# Changes to a minibinder against excinuclease ABC subunit C

The target was bacterial excinuclease ABC subunit C, possibly a single domain of it.

Target sequence: MFYTYIIYSESTDSYYTGYTSVGVESRVAKHNKGGNRSTKSGIPWQVVYCKSLRSKTEAIKWENFIKDQKSRQFIEKLINSEENECDIAQQ

Starting minibinder sequence: EPLSAEEFERRFEELLRRLREAEDPEEFMDTLFDTIDLLSEFGREARGDGALERIYREASERFVDAIEAAQERLRERRRRRQQQQ

Backbone model:
């Protein structure tokens, strides 16, 4: 399975978008251990969006599209959408 | 061949219509990625050109709104199926 995910940092009030083929919890644990230079300053991170995709190519395309929008509003719409597979309240 | 703004807009309107009319998740996802591919292609052509960048940004905003509307329709269909079980 291939996933596009978004994580949130309360300490920096920021989002990070990524993809993974191994599992969202495992990938986020790596972020929280400082294994990614781009997210190190925002530890700890919490998963707020997860979407399974049919292929690695689709997960990467979705990740890139989300990043290209440069839109916090769009990210927040995704978090609150029914297609979000994380157990996150839409409220 | 470079993608003209006119050809982009024609193809984008057709994809947006298909997205809004999608009746199942597979059709929605196929159309979603076709649209992402078109936007990515045009976005590369628009970089550094203010007029083209405005066209790209406006199209992206319409696409985002269409995604949300299509997802609401598919959500209601999914809810109805769950209530039948």
């Amino acid at each position: 399975m291939f996933y596009t995910y978004i994580i949130y940092s309360e300490s920096t009030d920021s989002y990070y978008t990524g993809y993974t083929s191994v599992g969202v919890e495992s990938r986020v644990a790596k972020h929280n251990k400082g294994g990614n230079r781009s997210t190190k300053s925002g530890i700890p991170w919490q998963v707020v969006y997860c979407k399974s995709l049919r292929s690695k190519t689709e997960a990467i395309k979705w990740e890139n599209f989300i990043k290209d929008q440069k839109s916090r509003q769009f990210i927040e719409k995704l978090i609150n959408s029914e297609e979000n597979e994380c157990d996150i309240a839409q409220q | 061949e470079p993608l003209s703004a006119e050809e982009f807009e024609r193809r984008f309107e057709e994809l947006l219509r298909r997205l809004r009319e999608a009746e199942d998740p597979e059709e929605f996802m196929d159309t979603l990625f076709d649209t992402i591919d078109l936007l990515s292609e045009f976005g590369r052509e628009a970089r550094g050109d203010g007029a083209l960048e405005r066209i790209y940004r406006e199209a992206s905003e319409r696409f985002v709104d269409a995604i949300e509307a299509a997802q609401e329709r598919l959500r209601e269909r999914r809810r109805r199926r769950q209530q039948q079980q």

All structures and all shifts in binding described here came from prediction, not from measurement.

## Phe33→Trp/Ser60→Thr

The first candidate, Phe33→Trp/Ser60→Thr, came out behind the starting design in the prediction. It enlarged a side chain on each of the binder's second and third helices. Neither design could be placed reliably on the target, so contacts offered no explanation. The starting design remained the template for further changes.

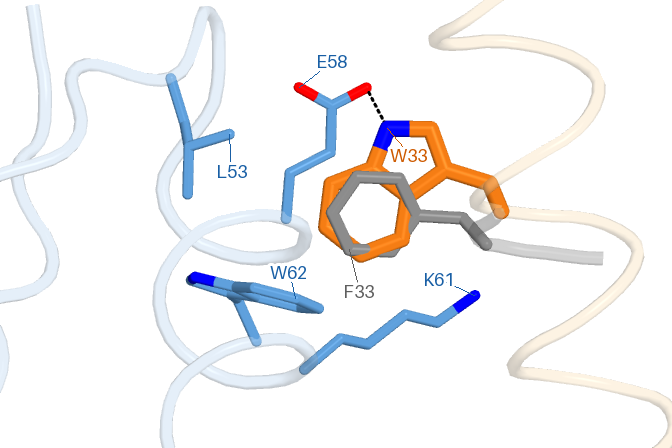
Phe33→Trp, with the old side chain in gray, the new one in orange, and target Leu53, Glu58, Lys61 and Trp62 in blue. Throughout, dashed lines are the polar contacts of just the one model drawn; the discussion ignores those that don't recur across predictions.

## Glu68→Ser

Glu68→Ser came out far ahead in the prediction and became the template. The binder now had a defined pose, in which Ser68, on the third helix, rested against target Glu82 and hydrogen-bonded to its backbone. That target loop is acidic, so replacing glutamate with a small, neutral side chain probably relieved both repulsion and crowding.

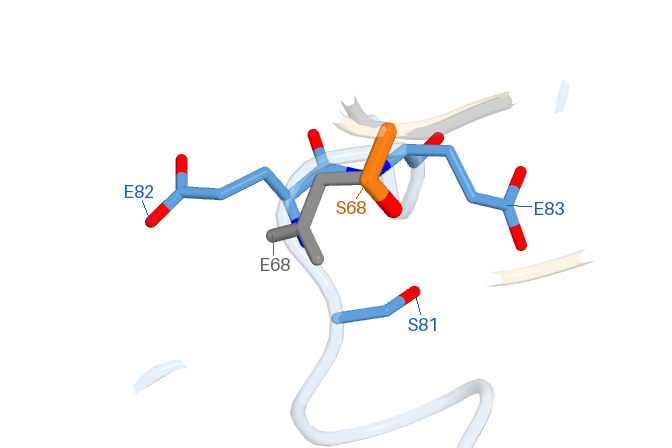
Glu68→Ser beside target Ser81, Glu82 and Glu83.

## Asp30→Asn/Ile36→Gln

The double change Asp30→Asn/Ile36→Gln fell far behind the template in the prediction. On the second helix, Asp30 had formed a salt bridge with target Arg54, and Ile36 had packed against target Trp62. The candidate had no dependable pose. Losing the charge, making a hydrophobic position polar, or both could have been responsible.

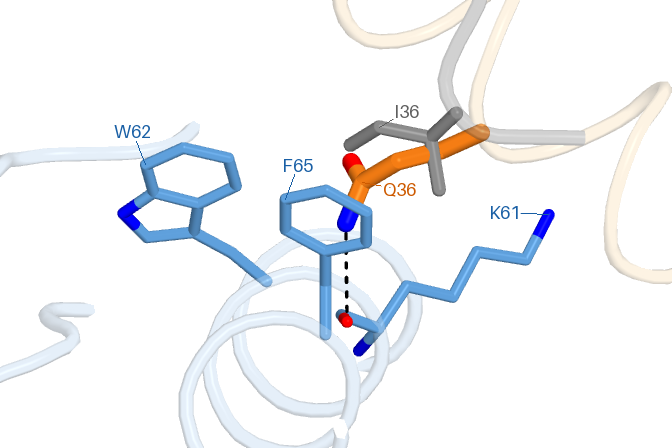
Ile36→Gln with target Lys61, Trp62 and Phe65.

## Gln71→Ile

With Gln71→Ile, predicted binding came out far behind. Gln71, on the third helix, had hydrogen-bonded to target Lys51 and lain against target Glu83, whereas the candidate's placement was uncertain. Isoleucine has no side-chain hydrogen-bonding group and was probably a poor match for these charged surroundings.

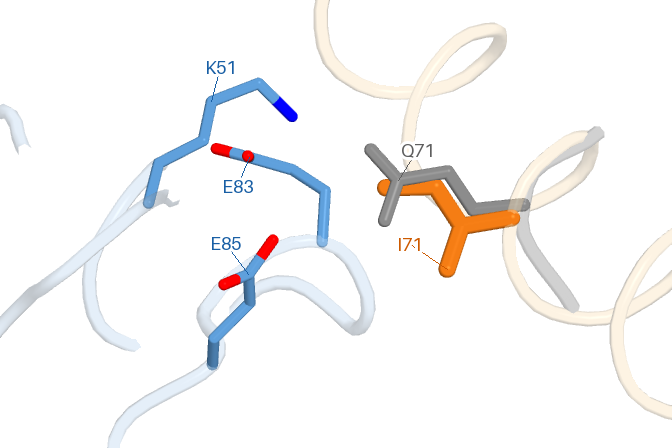
Gln71→Ile near target Lys51, Glu83 and Glu85.

## Glu61→Asp

Glu61→Asp also finished far behind in the prediction. Glu61, on the third helix, had packed against target Lys77, but aspartate made no lasting contact, and binder Phe63 and Ile67 lost their packing on target Trp62. Since the charge was preserved, the shorter reach and smaller nonpolar surface were the likelier causes.

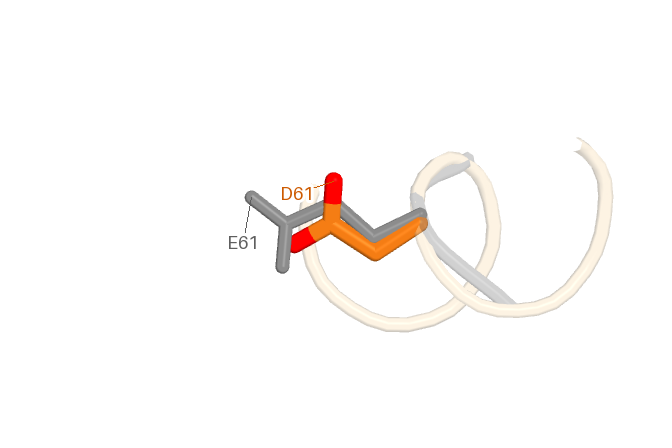
Glu61→Asp, with no target residue near enough to be shown.

## Glu72→Asp

The prediction put Glu72→Asp far behind the template. Glu72, on the third helix, had sat near the similarly charged target Glu82, while Asp72 had no stable partner. Elsewhere, binder Glu26 lost its salt bridge to target Arg54, and binder Glu61 and Phe63 lost their packing on target Lys77 and Trp62, respectively. Withdrawing a like charge might have been expected to help, so the local contacts did not explain the result.

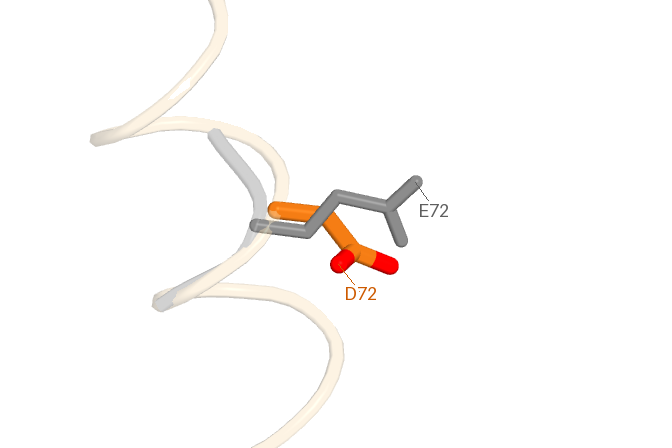
Glu72→Asp, with no target residue within drawing range.

## Ile36→Met

Ile36→Met came out far behind in the prediction. The packing of isoleucine on target Trp62 gave way to a complex with no reliable pose. Methionine is also hydrophobic, but it is longer, unbranched and more flexible, which suggested that shape mattered at this site as well as nonpolar character.

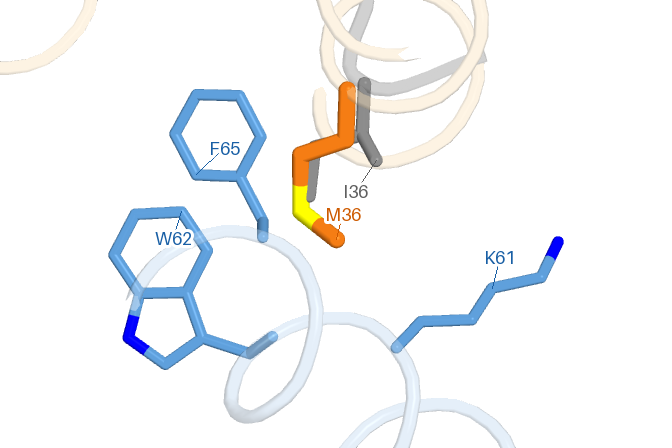
Ile36→Met with target Lys61, Trp62 and Phe65.

## Phe63→Met

Phe63→Met left the candidate far behind in predicted binding. Phe63, on the third helix, had packed against target Trp62 and Phe65, and without it the binder's position was no longer well defined. A flexible chain probably could not replace a broad, rigid ring against these aromatic side chains.

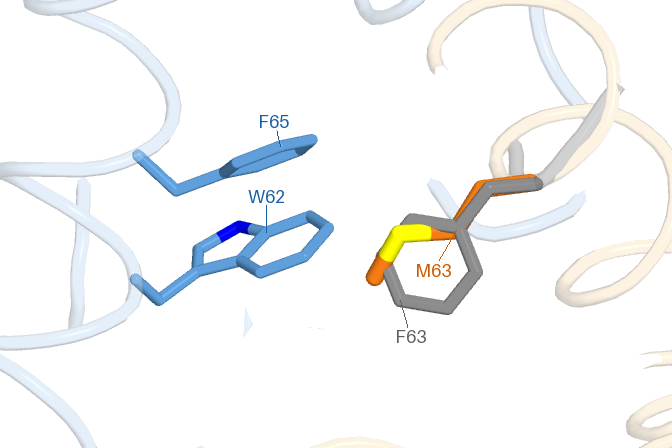
Phe63→Met beside target Trp62 and Phe65.

## Tyr56→Ser

For Tyr56→Ser, the prediction was again far behind the template. Tyr56, on the third helix, had both packed against target Gln69 and hydrogen-bonded to it. Serine held no persistent contact. Although it retained a hydroxyl, it apparently lacked the length and surface that the ring had supplied.

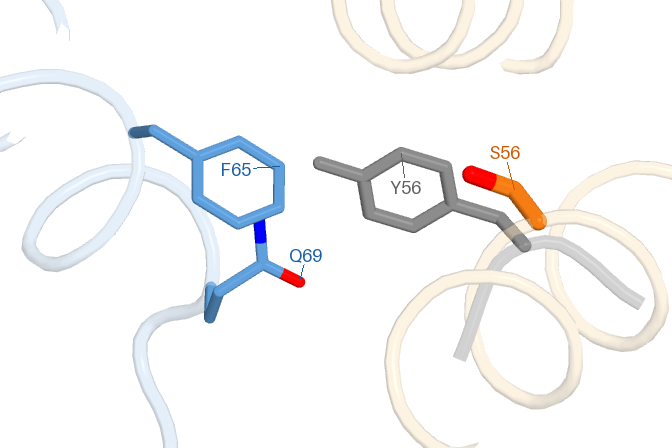
Tyr56→Ser near target Phe65 and Gln69.

## Leu39→Phe

Leu39→Phe came out behind in the prediction. Both side chains packed against target Phe65 from the second helix, but the candidate lost the salt bridge from binder Glu26 to target Arg54 and the packing of binder Phe63 on target Trp62. The bulkier ring may have shifted the binder enough to loosen these contacts.

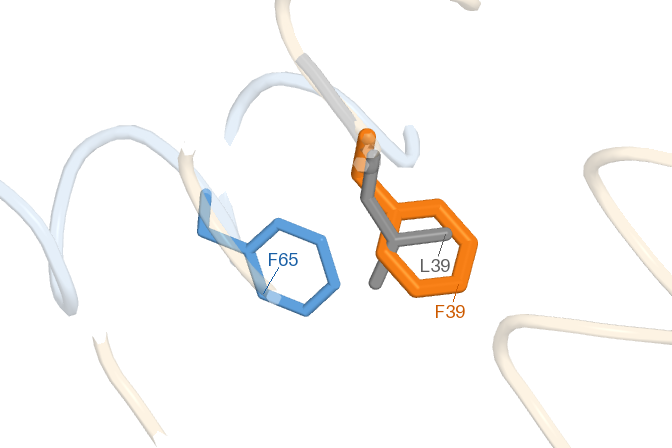
Leu39→Phe next to target Phe65.

## Asp30→Gly

Asp30→Gly landed far behind in the prediction. The salt bridge to target Arg54 disappeared, as did the packing of binder Met29, Glu61 and Phe63 on target Arg54, Lys77 and Trp62, respectively. Both this change and the earlier asparagine removed the charge, consistent with a need for an acid here, although glycine may also have destabilized the helix.

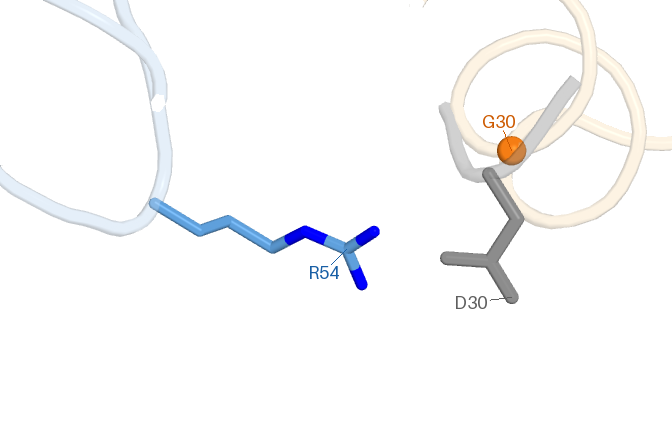
Asp30→Gly beside target Arg54.

## Ile36→Val

Ile36→Val came out far ahead in the prediction and joined Ser68 in the template. Valine kept the packing on target Trp62, and binder Phe33 now reached that ring too, although binder Ser68 lost its hydrogen bond to the backbone of target Glu82. Taken with the glutamine and methionine candidates, this suggested a tight site suited to a short, branched hydrophobic residue, with valine letting the helix settle closer.

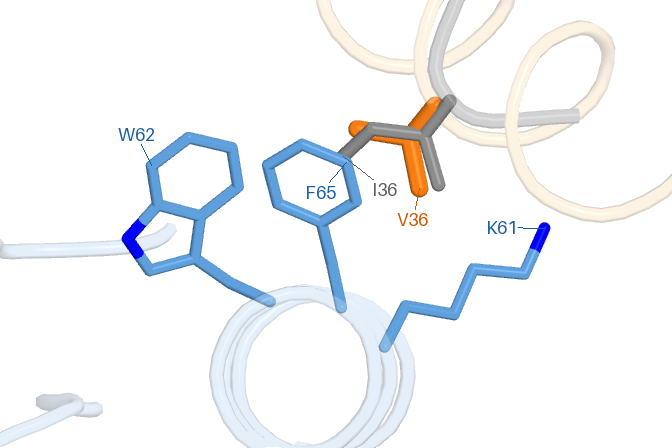
Ile36→Val with target Lys61, Trp62 and Phe65.

## Ser68→Val

Against the updated template, Ser68→Val fell behind in the prediction. Serine had packed on target Glu82 and, in this template, hydrogen-bonded to the backbone of target Glu83. Valine only packed on Glu83, and binder Gln71 lost its hydrogen bond to target Lys51. The loop's backbone appeared better served by a small hydroxyl than by a nonpolar branch.

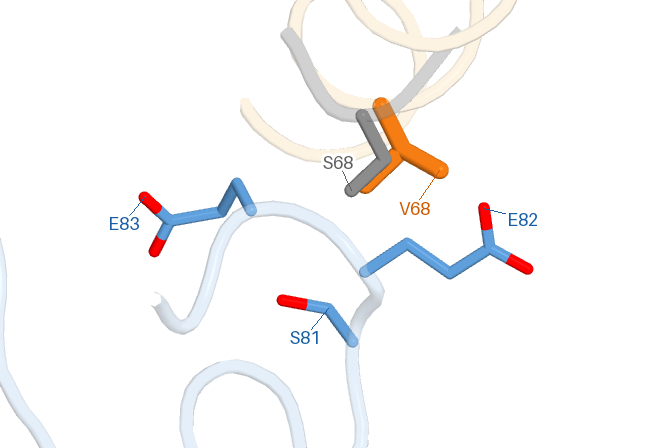
Ser68→Val beside target Ser81, Glu82 and Glu83.

## Leu32→Glu

Leu32→Glu came out about level in the prediction and was not adopted. This second-helix position exchanged packing on target Trp62 for a salt bridge with target Lys51, which lost its hydrogen bond to binder Gln71. At target Glu82, binder Ser68 gained a backbone hydrogen bond and binder Arg75 a salt bridge. The gains and losses seemed to cancel.

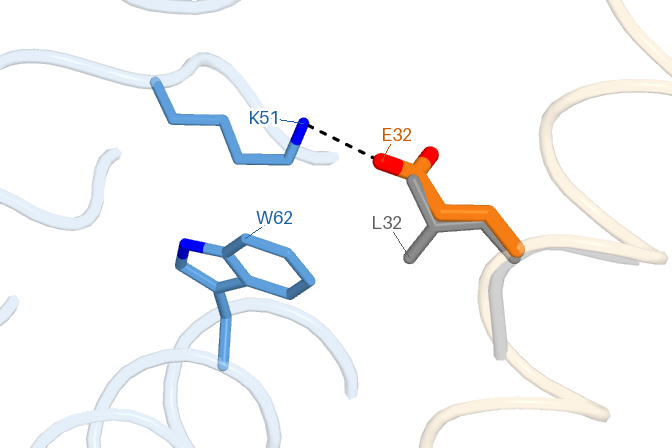
Leu32→Glu with target Lys51 and Trp62.

## Ser68→Asp

The prediction placed Ser68→Asp far behind. Aspartate packed on target Ser81 and Glu82 and hydrogen-bonded to the backbone of Glu82 instead of Glu83, while binder Arg75 gained a salt bridge to Glu82. However, binder Glu61, Ile67 and Gln71 lost their respective contacts with target Lys77, Trp62 and Lys51. As with the original glutamate, a negative charge beside the acidic loop was the probable liability.

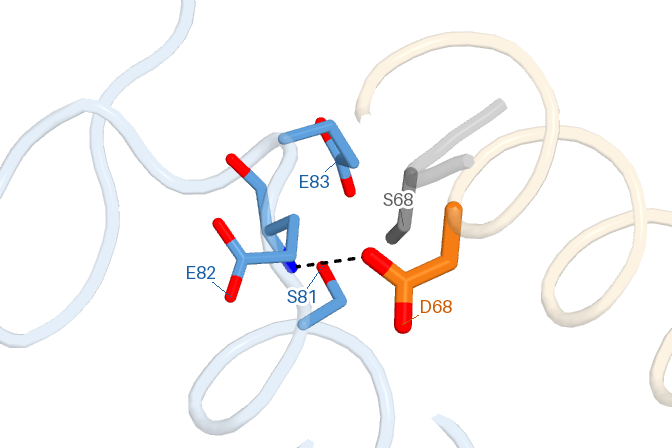
Ser68→Asp beside target Ser81, Glu82 and Glu83.

## Asp37→Arg

Asp37→Arg finished far behind the template in the prediction. Asp37, on the second helix, had formed a salt bridge with target Lys61, and the candidate could not be positioned with confidence. Reversing the charge presumably turned that attraction into repulsion.

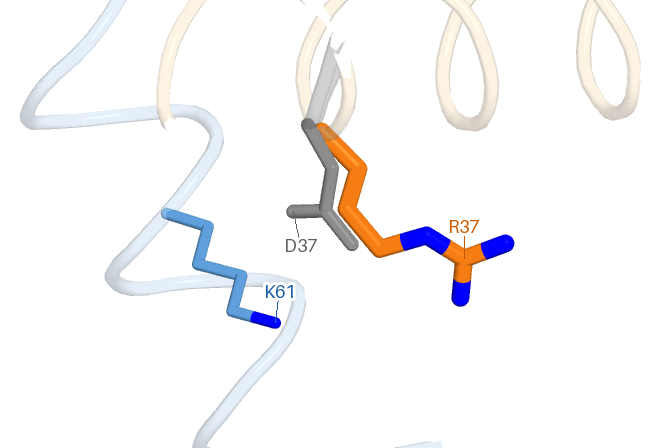
Asp37→Arg next to target Lys61.

## Met29→Leu/Glu61→Leu

Met29→Leu/Glu61→Leu came out ahead in the prediction, and both changes entered the template. Leu29, on the second helix, packed on target Arg54 as methionine had. Leu61 extended the contact with target Lys77 to target Gln73 and Phe74. Binder Val36, Ser60 and Ser68 gained packing on target Phe65, Phe74 and Ser81, respectively, while binder Gln71 lost its hydrogen bond to target Lys51. More nonpolar surface at position 61 plausibly helped, in keeping with the earlier aspartate result, but neither change was tested alone.

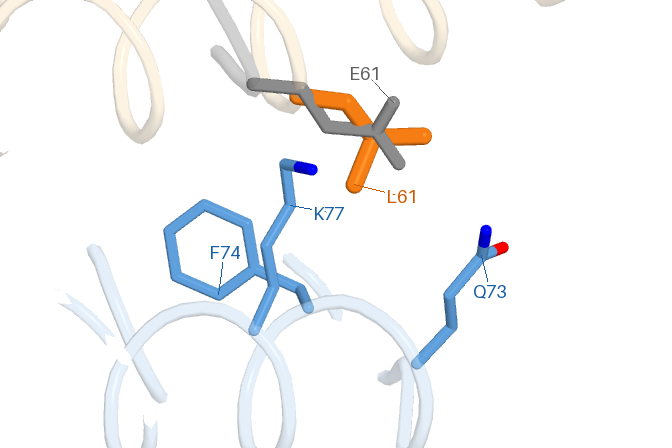
Glu61→Leu with target Gln73, Phe74 and Lys77.

## Thr31→Ile/Arg75→Lys

Thr31→Ile/Arg75→Lys ran about even with the template in the prediction and was not kept. Neither residue at position 31, on the second helix, engaged the target consistently. Lys75, on the third, preserved arginine's salt bridge and backbone hydrogen bond with target Glu82, suggesting that either base could serve. New packing by binder Phe28 and a hydrogen bond from binder Gln71, both with target Glu83, brought no evident net gain.

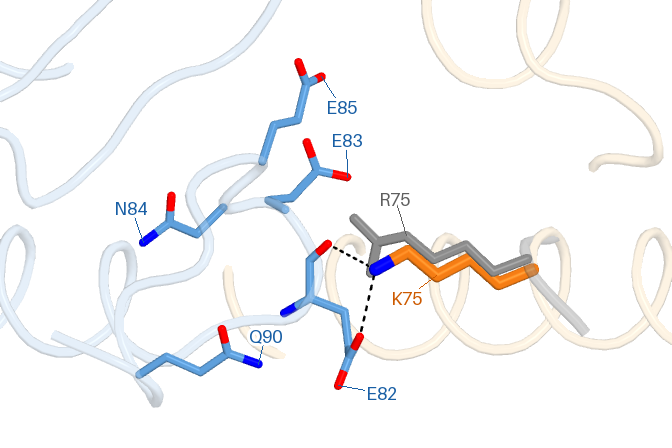
Arg75→Lys near target Glu82, Glu83, Asn84 and Glu85.

## The final design and the target's preferences

The best design carried Met29→Leu/Ile36→Val/Glu61→Leu/Glu68→Ser. It came out far ahead of the starting design in the prediction, with a confidently modelled interface.

Final sequence: EPLSAEEFERRFEELLRRLREAEDPEEFLDTLFDTVDLLSEFGREARGDGALERIYREASLRFVDAISAAQERLRERRRRRQQQQ

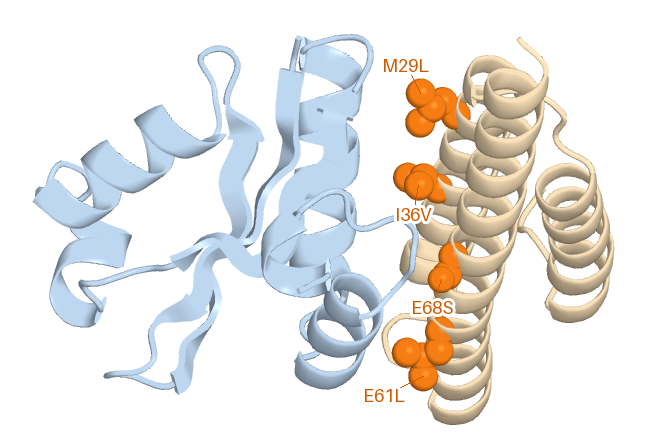
The final complex, with the target in pale blue, the binder in pale orange and the side chains that differ from the start as orange spheres.

The predictions favored a closely fitted hydrophobic center. Binder Leu32, Phe33, Val36, Leu39, Phe63 and Ile67 covered the patch formed by target Trp62 and Phe65. Position 36 preferred a short, branched side chain, position 63 an aromatic ring, and position 39 leucine over phenylalanine, while position 32 tolerated glutamate. Nearby, binder Leu61 and Val64 packed on target Phe74 and Lys77, and binder Tyr56 and Ser60 hydrogen-bonded to target Gln69.

Around this center, the predictions favored complementary charges: binder Glu26 and Asp30 against target Arg54, binder Asp37 against target Lys61, and binder Asp65 against target Lys77. The target's acidic loop at Glu82 and Glu83 was best met by a small, neutral hydroxyl at binder position 68, glutamine at 71 and a base at 75.

The predictions disfavored an acid or valine at binder position 68, long side chains at 36, isoleucine at 71, and removal or reversal of the charges at 30 and 37. They also disfavored shortening the side chains at 56, 61 and 72, even when the hydroxyl or charge was retained.